The starting design was a 73-residue minibinder with three helices, set against a thioesterase.

Target sequence: MKNWPLETEIPINWGDMDAFNHVNNIIFLRWCETARIELFRKIWGDVAINMVEILNKDGVGPILANFNINYKNPVSYPNSILIKTRVSKIGNSSFGVEHILYIKKKQPIIAAEASSIIVMVNYKSGDKFILDDQNKNMLYEFS

Starting design: SMSDEEVDRALDELREVAAEFERRFPQYRGRDSGPRGVLSAFAEDFDNAPEEEKERLARDFSSFFGREFFLRQ

Computed backbone of the complex, before any changes:
């Protein structure tokens, strides 16, 4: 049974709906981005999402190497999206991130499922960054 | 494994962005071969820059990535 250690709630904006009275699919990617950034901030703090801080430190930061999303049900205002996020797999310089997006109701409805591959790189050298044991343990806490 | 291929793709994308950065800021061209030379030249200039200039330099560099460019693809 999968554990979902991070939850993010985002209110649906009326202005994000298209002419068919449903939230445009591109907005789902922004929702996933929001949840993924919250995950990174919990693991590494604000440094992980700020290029000035990355460059002042060691140059190490994330790159989104792959993103997949499967749309299950349309979403409309008014409502909120509840996003559950987990780390799925941990490699030597990469890790997986999964999301389930729910329409927040008494009986929640799955709006979408997403997965991604994150690669740790050094922006100063252009090389991959090998995760140390501390970083792997922190990622494991969110598995 | 699939993770090795995604790592290689991410590295290729970073190096492609560095090449675009070199075209915009040609002062980094030709210090060393390829995009790694551009990245290390920029990192040196960033490290040596006055603190008040570091935000601008980082903003110029990151403009080729967007706000979360690699995280949005």
């Amino acid at each position: 049974m999968k554990n979902w250690p991070l939850e993010t709630e985002i209110p649906i904006n009326w202005g994000d709906m298209d002419a068919f009275n449903h939230v445009n699919n591109i907005i789902f990617l922004r929702w996933c981005e929001t949840a993924r950034i919250e995950l990174f901030r919990k693991i590494w703090g604000d440094v992980a999402i700020n290029m000035v801080e990355i460059l002042n430190k060691d140059g190490v930061g994330p790159i989104l190497a792959n993103f997949n999303i499967n749309y299950k049900n349309p979403v409309s205002y008014p409502n909120s999206i509840l996003i559950k996020t987990r780390v799925s797999k941990i490699g030597n310089s990469s890790f997986g991130v999964e999301h389930i997006l729910y329409i927040k109701k008494k009986q929640p409805i799955i709006a979408a499922e997403a997965s991604s591959i994150i690669v740790m790189v050094n922006y100063k050298s252009g090389d991959k960054f090998i995760l140390d044991d501390q970083n792997k343990n922190m990622l494991y806490e969110f598995s | 494994s699939m993770s090795d291929e995604e790592v290689d793709r991410a590295l290729d994308e970073l190096r492609e962005v560095a090449a675009e950065f070199e075209r915009r800021f040609p002062q980094y061209r030709g210090r060393d071969s390829g995009p790694r030379g551009v990245l290390s030249a920029f990192a040196e200039d960033f490290d040596n820059a006055p603190e008040e200039e570091k935000e601008r330099l980082a903003r110029d560099f990151s403009s080729f990535f967007g706000r979360e460019f690699f995280l949005r693809q």

All structures and binding effects described here were inferred by computation, not observed in experiments.

Binder helix 1 lay across target strand residues I63, I117, V119 and V121. Helix 2 met the target's Y123–K128 loop and its helical residues V52, L55 and N56, while helix 3 reached target M51, V52 and Y123. Every mutation below was made in the binder.

## Trial 1: R36->L and V38->A

R36 formed a salt bridge with target D127, whereas V38 had no consistent partner. Predicted affinity was essentially unchanged, and the start remained the running best. The binder shifted, bringing L36 against target Y123 and G126, and its new contacts may have offset the salt bridges lost by binder R36 and R15.

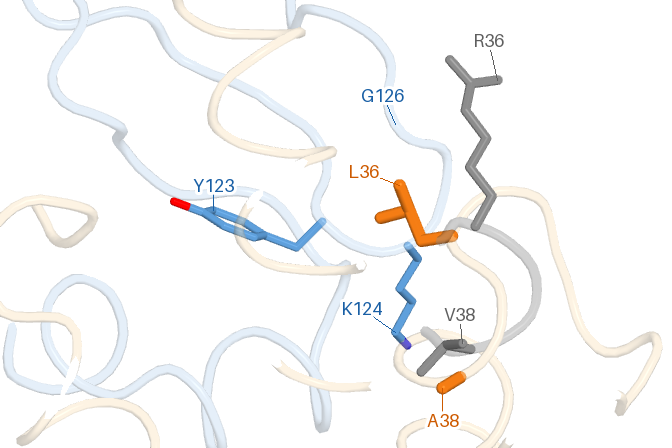
R36->L and V38->A near target Y123, K124 and G126, with the old binder overlaid on the new pose (old side chains gray, new orange, target residues blue). In every panel, a dashed line is a polar contact in that particular model; a bond that most other predictions lack is treated as absent in the text.

## Trial 2: V7->W and R15->Q

V7 touched target V119 and K128, while R15 bonded to target D127 and the G126 backbone. The variant performed about as well as the running best in silico and was not kept. W7 also reached target V121 and D127, perhaps compensating for Q15, which made no lasting contact.

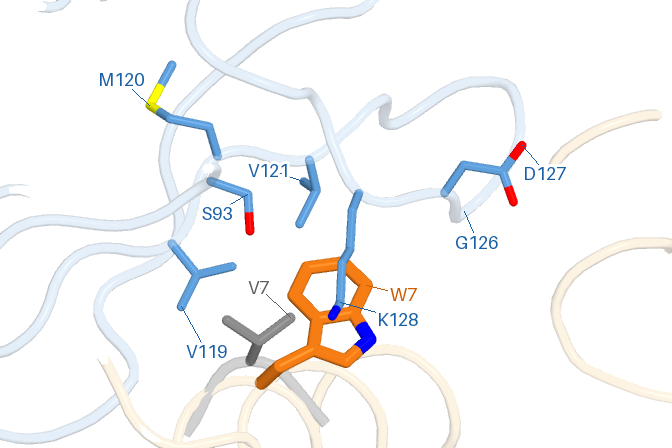
V7->W beside target V119, V121, D127 and K128.

## Trial 3: F42->K

F42 rested against target L55. With lysine there, predicted affinity was far lower. No reliable complex emerged, plausibly because a charged side chain suited this nonpolar contact poorly.

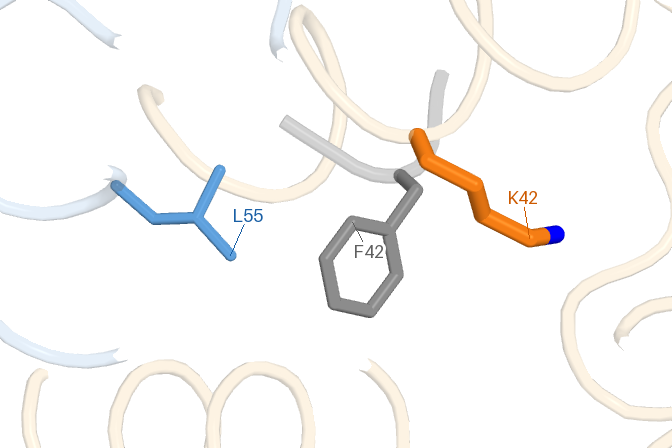
F42->K beside target L55.

## Trial 4: L11->Y and F70->E

L11 lay against target D127 and K128, and F70 against target I63. The pair greatly underperformed in silico. The binder could not be placed reliably, and either crowding by tyrosine or a charge beside I63 could have been responsible.

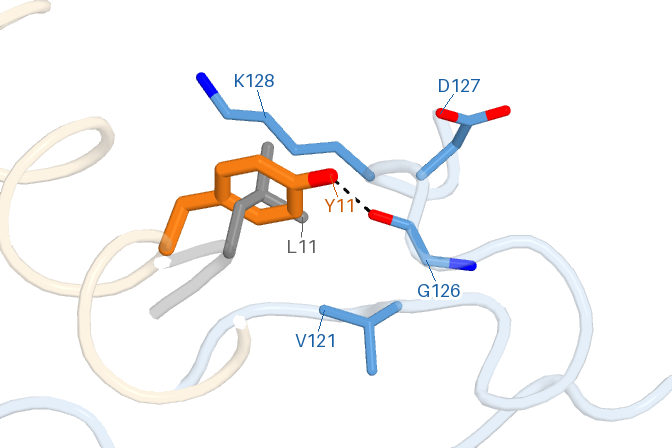
L11->Y near target V121, G126, D127 and K128.

## Trial 5: A43->L and Q73->W

A43 contacted target K124, and the terminal Q73 grazed target L64. Predicted affinity was lower, and the binding arrangement became uncertain. Added bulk at either position may have interfered.

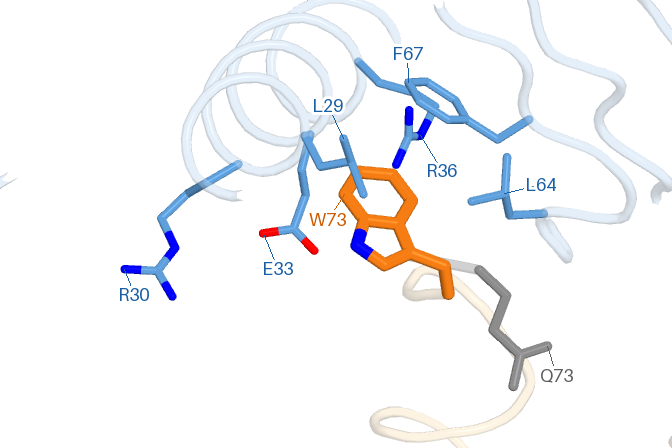
Q73->W near target L29, R30, E33 and L64.

## Trial 6: F61->M

F61 sat against target M51 and Y123. The methionine variant underperformed in silico and lacked a well-defined pose. A flexible chain probably substituted poorly for the broad, rigid ring.

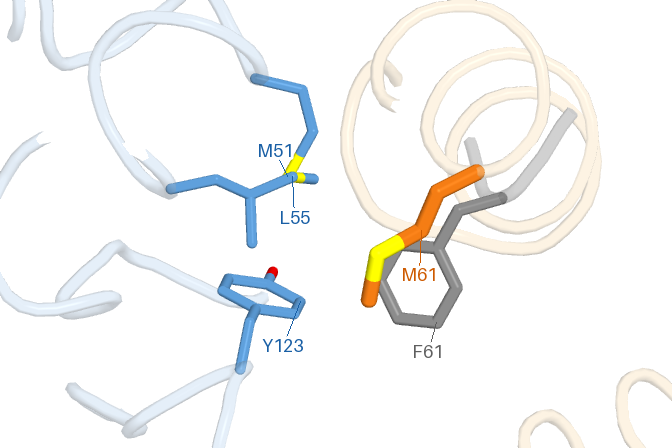
F61->M beside target M51, L55 and Y123.

## Trial 7: S62->A

S62, in helix 3, touched target M51. Predicted affinity was far higher with alanine, and this variant became the running best. A62 kept that contact, while binder F70 gained target I37 and binder F46 lost target V52. Alanine's helix preference and nonpolar surface may have helped in this sequence context.

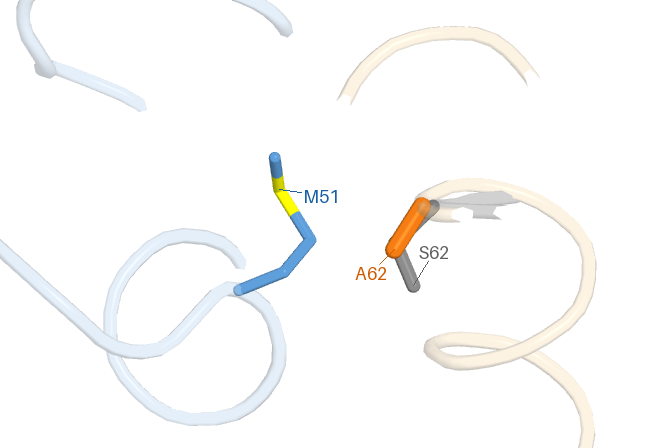
S62->A beside target M51.

## Trial 8: R36->L and E68->L

R36 paired with target D127, and E68 shared a backbone hydrogen bond with target L64. The variant outperformed the running best in silico, so both mutations were carried forward. L36 met target G126, while L68 kept the backbone bond and added contact with target I63. Covering that hydrophobic residue was a plausible benefit, although E68->L was not tested alone.

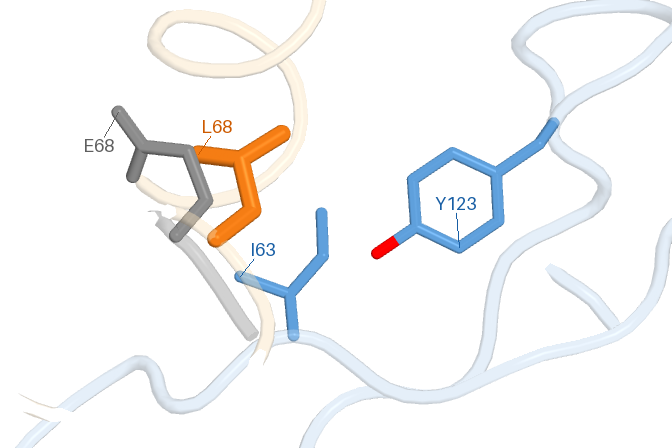
E68->L beside target I63 and Y123.

## Trial 9: S40->E and A62->S

S40 was hydrogen-bonded to target K124, backbone to backbone, and A62 touched target M51. Predicted affinity was higher, and both mutations entered the running best. Both contacts persisted and binder F70 lost target I37, which did not explain the gain. Glutamate may have complemented the positive charge of K124, but no new salt bridge appeared. Alanine at position 62 was evidently dispensable here.

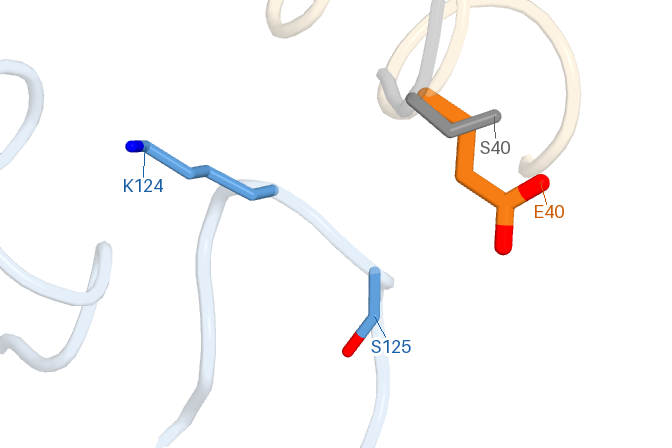
S40->E beside target K124 and S125.

## Trial 10: F61->L and F65->D

F61 now contacted target M51, L55 and Y123, and F65 also leaned on Y123. Replacing both gave far lower predicted affinity and no dependable pose. Removing two rings while adding a charge probably disrupted this hydrophobic cluster.

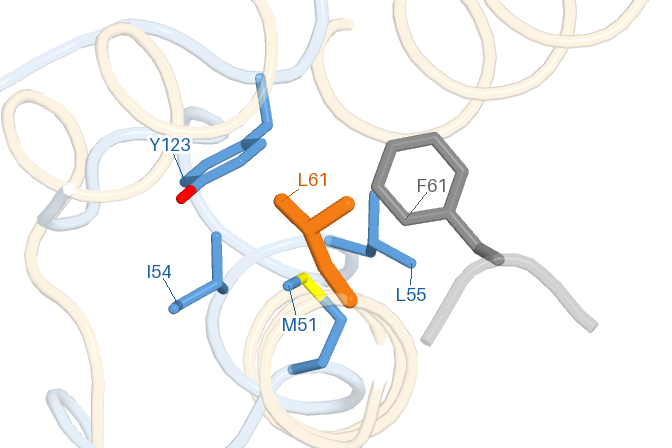
F61->L near target M51, I54, L55 and Y123, with the variant overlaid on the earlier design's pose.

## Trial 11: M2->L and L68->F

M2 brushed target K89, while L68 engaged target I63 and the L64 backbone. The variant underperformed by a wide margin in silico. L2 reached target K89, S94, F95 and I117, and F68 preserved leucine's contacts. However, binder F69 left target I37 and F40 for M51 and I54, suggesting that the larger residue at 68 may have displaced its neighbor.

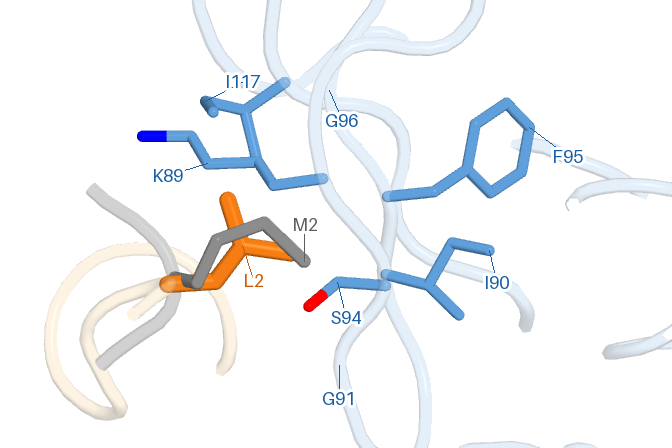
M2->L near target K89, S94, F95 and I117.

## Trial 12: L11->V and L39->Y

L11 contacted target K128, and L39 skimmed target residues Y123 to G126. Predicted affinity was much lower. Y39 settled against target S125 and G126, but V11 scarcely reached the loop, and binder F69 again lost target I37 and F40. Either change in size could have altered how the helices sat.

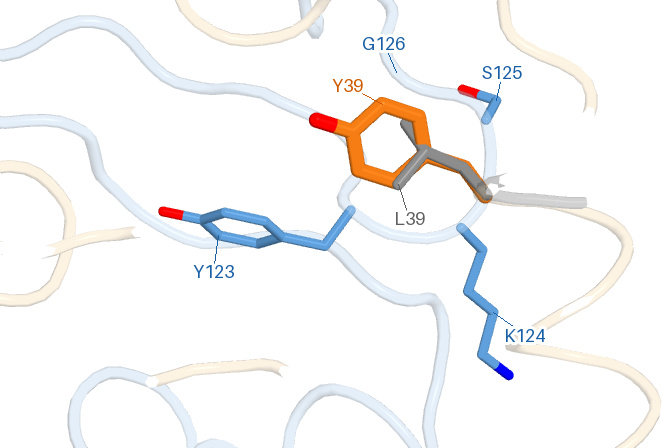
L39->Y beside target Y123, K124, S125 and G126.

## Trial 13: V7->I and L68->R

V7 met target V119 and K128, and L68 covered target I63. In silico, the variant strongly underperformed the running best. I7 touched target S94 and V119, whereas R68 lost both I63 and the backbone bond to target L64. A charge at this hydrophobic site was a likely cause, though I7 may have contributed.

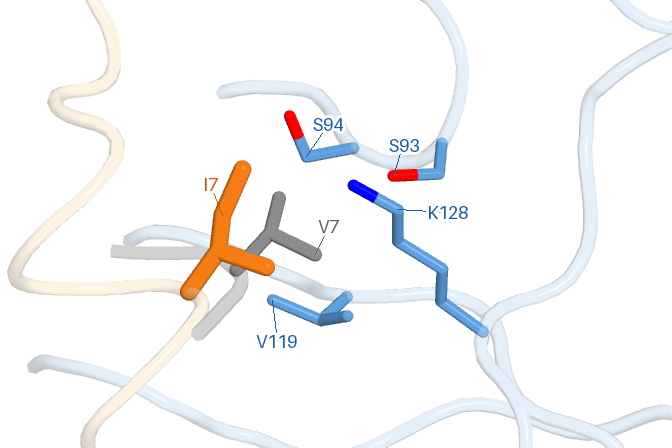
V7->I near target S93, S94, V119 and K128.

## Trial 14: L39->Y and F69->Y

L39 lay loosely along the target loop, while F69 nestled among target I37, F40 and P62. The two tyrosines gave far lower predicted affinity. Y39 contacted target Y123 to G126, but Y69 disengaged and binder D47 lost its salt bridge to target K124. The nonpolar pocket may have disfavored a hydroxyl, or Y39 may have disturbed the fit at the loop.

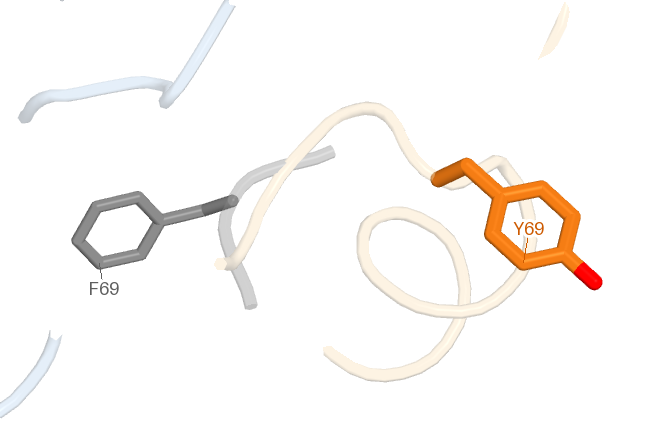
F69->Y, with the old binder overlaid on the new pose and no target residue near enough to show.

## Trial 15: E55->P and A58->L

E55 made marginal contact with target V52, and A58 sat directly against it. The pair heavily underperformed in silico. P55 had no stable partner, L58 reached target V52 and L55, and binder F61 and F65 both lost target Y123. Proline's backbone constraint or leucine's bulk could have shifted helix 3.

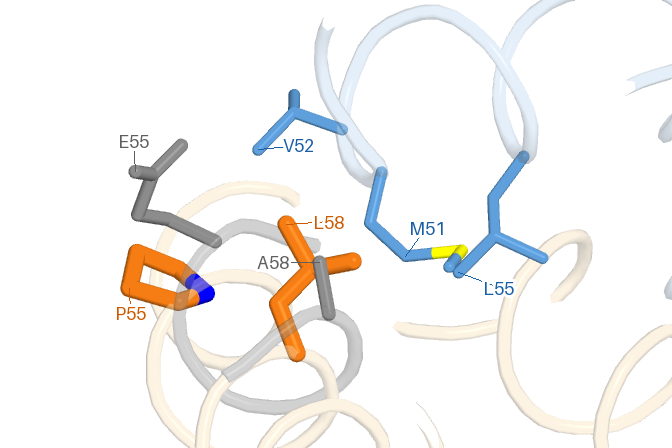
A58->L and E55->P near target M51, V52 and L55.

## Trial 16: V7->I and L68->E

V7 rested on target V119 and K128, and L68 engaged target I63 and L64. Predicted affinity was far lower. I7 again met target S94 and V119, while E68 made no persistent contact, and binder L71 lost its backbone hydrogen bond to target E33. This fitted a preference for leucine over charged residues at 68, although V7->I was never tested separately.

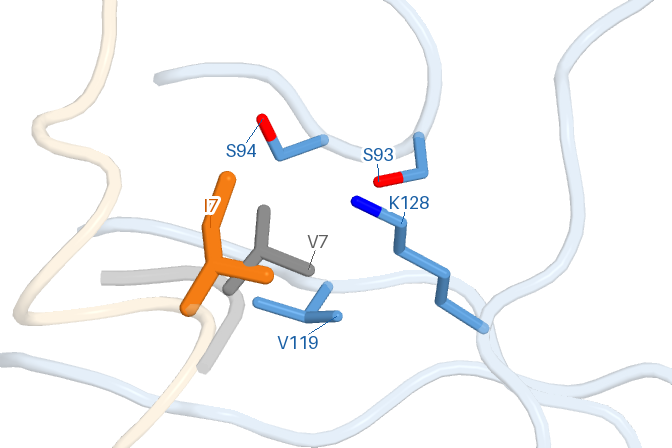
V7->I beside target S93, S94, V119 and K128.

## The best design and the target's preferences

The best design overall came from trial 9: SMSDEEVDRALDELREVAAEFERRFPQYRGRDSGPLGVLEAFAEDFDNAPEEEKERLARDFSSFFGRLFFLRQ

It differed from the start by R36->L, S40->E and E68->L, with position 62 back at serine. Its predicted affinity was far higher than the start's, and its interface was modelled with confidence.

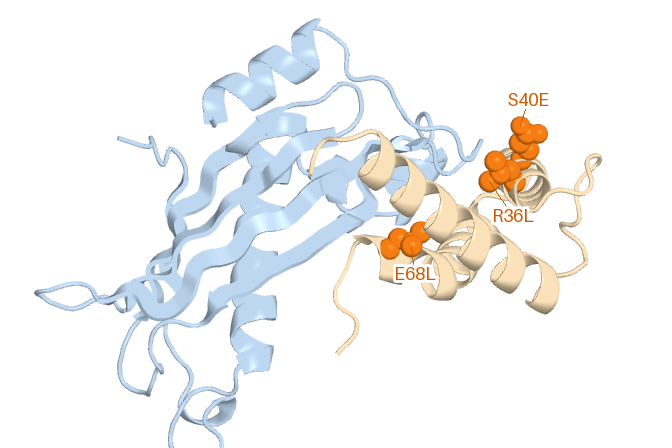
The final complex, with the target pale blue, the binder pale orange and side chains that differ from the start as orange spheres.

The predictions favored a largely hydrophobic interface with closely fitted side chains. Aromatic rings suited binder F42 against target L55, binder F61 and F65 around target Y123, and binder F69 among target I37, F40 and P62. Leucine suited binder position 68, covering target I63 while its backbone bonded to target L64. Aliphatic V7, A10, L11 and L14 seated helix 1 on the target's strands and loop, and small residues occupied binder positions 43, 58 and 62. Target K124 provided a polar anchor for the backbone of binder E40 and the acidic side chain of D47.

The predictions disfavored replacing the rings at binder positions 42 and 61 with lysine and methionine, respectively. Paired mutations also argued, less conclusively, against charge at 65, 68 or 70, extra bulk at 39, 43, 58 or 68, a hydroxyl at 69, and proline at 55. Extra contacts alone did not ensure higher predicted affinity, particularly when the binder's aromatic residues lost their partners.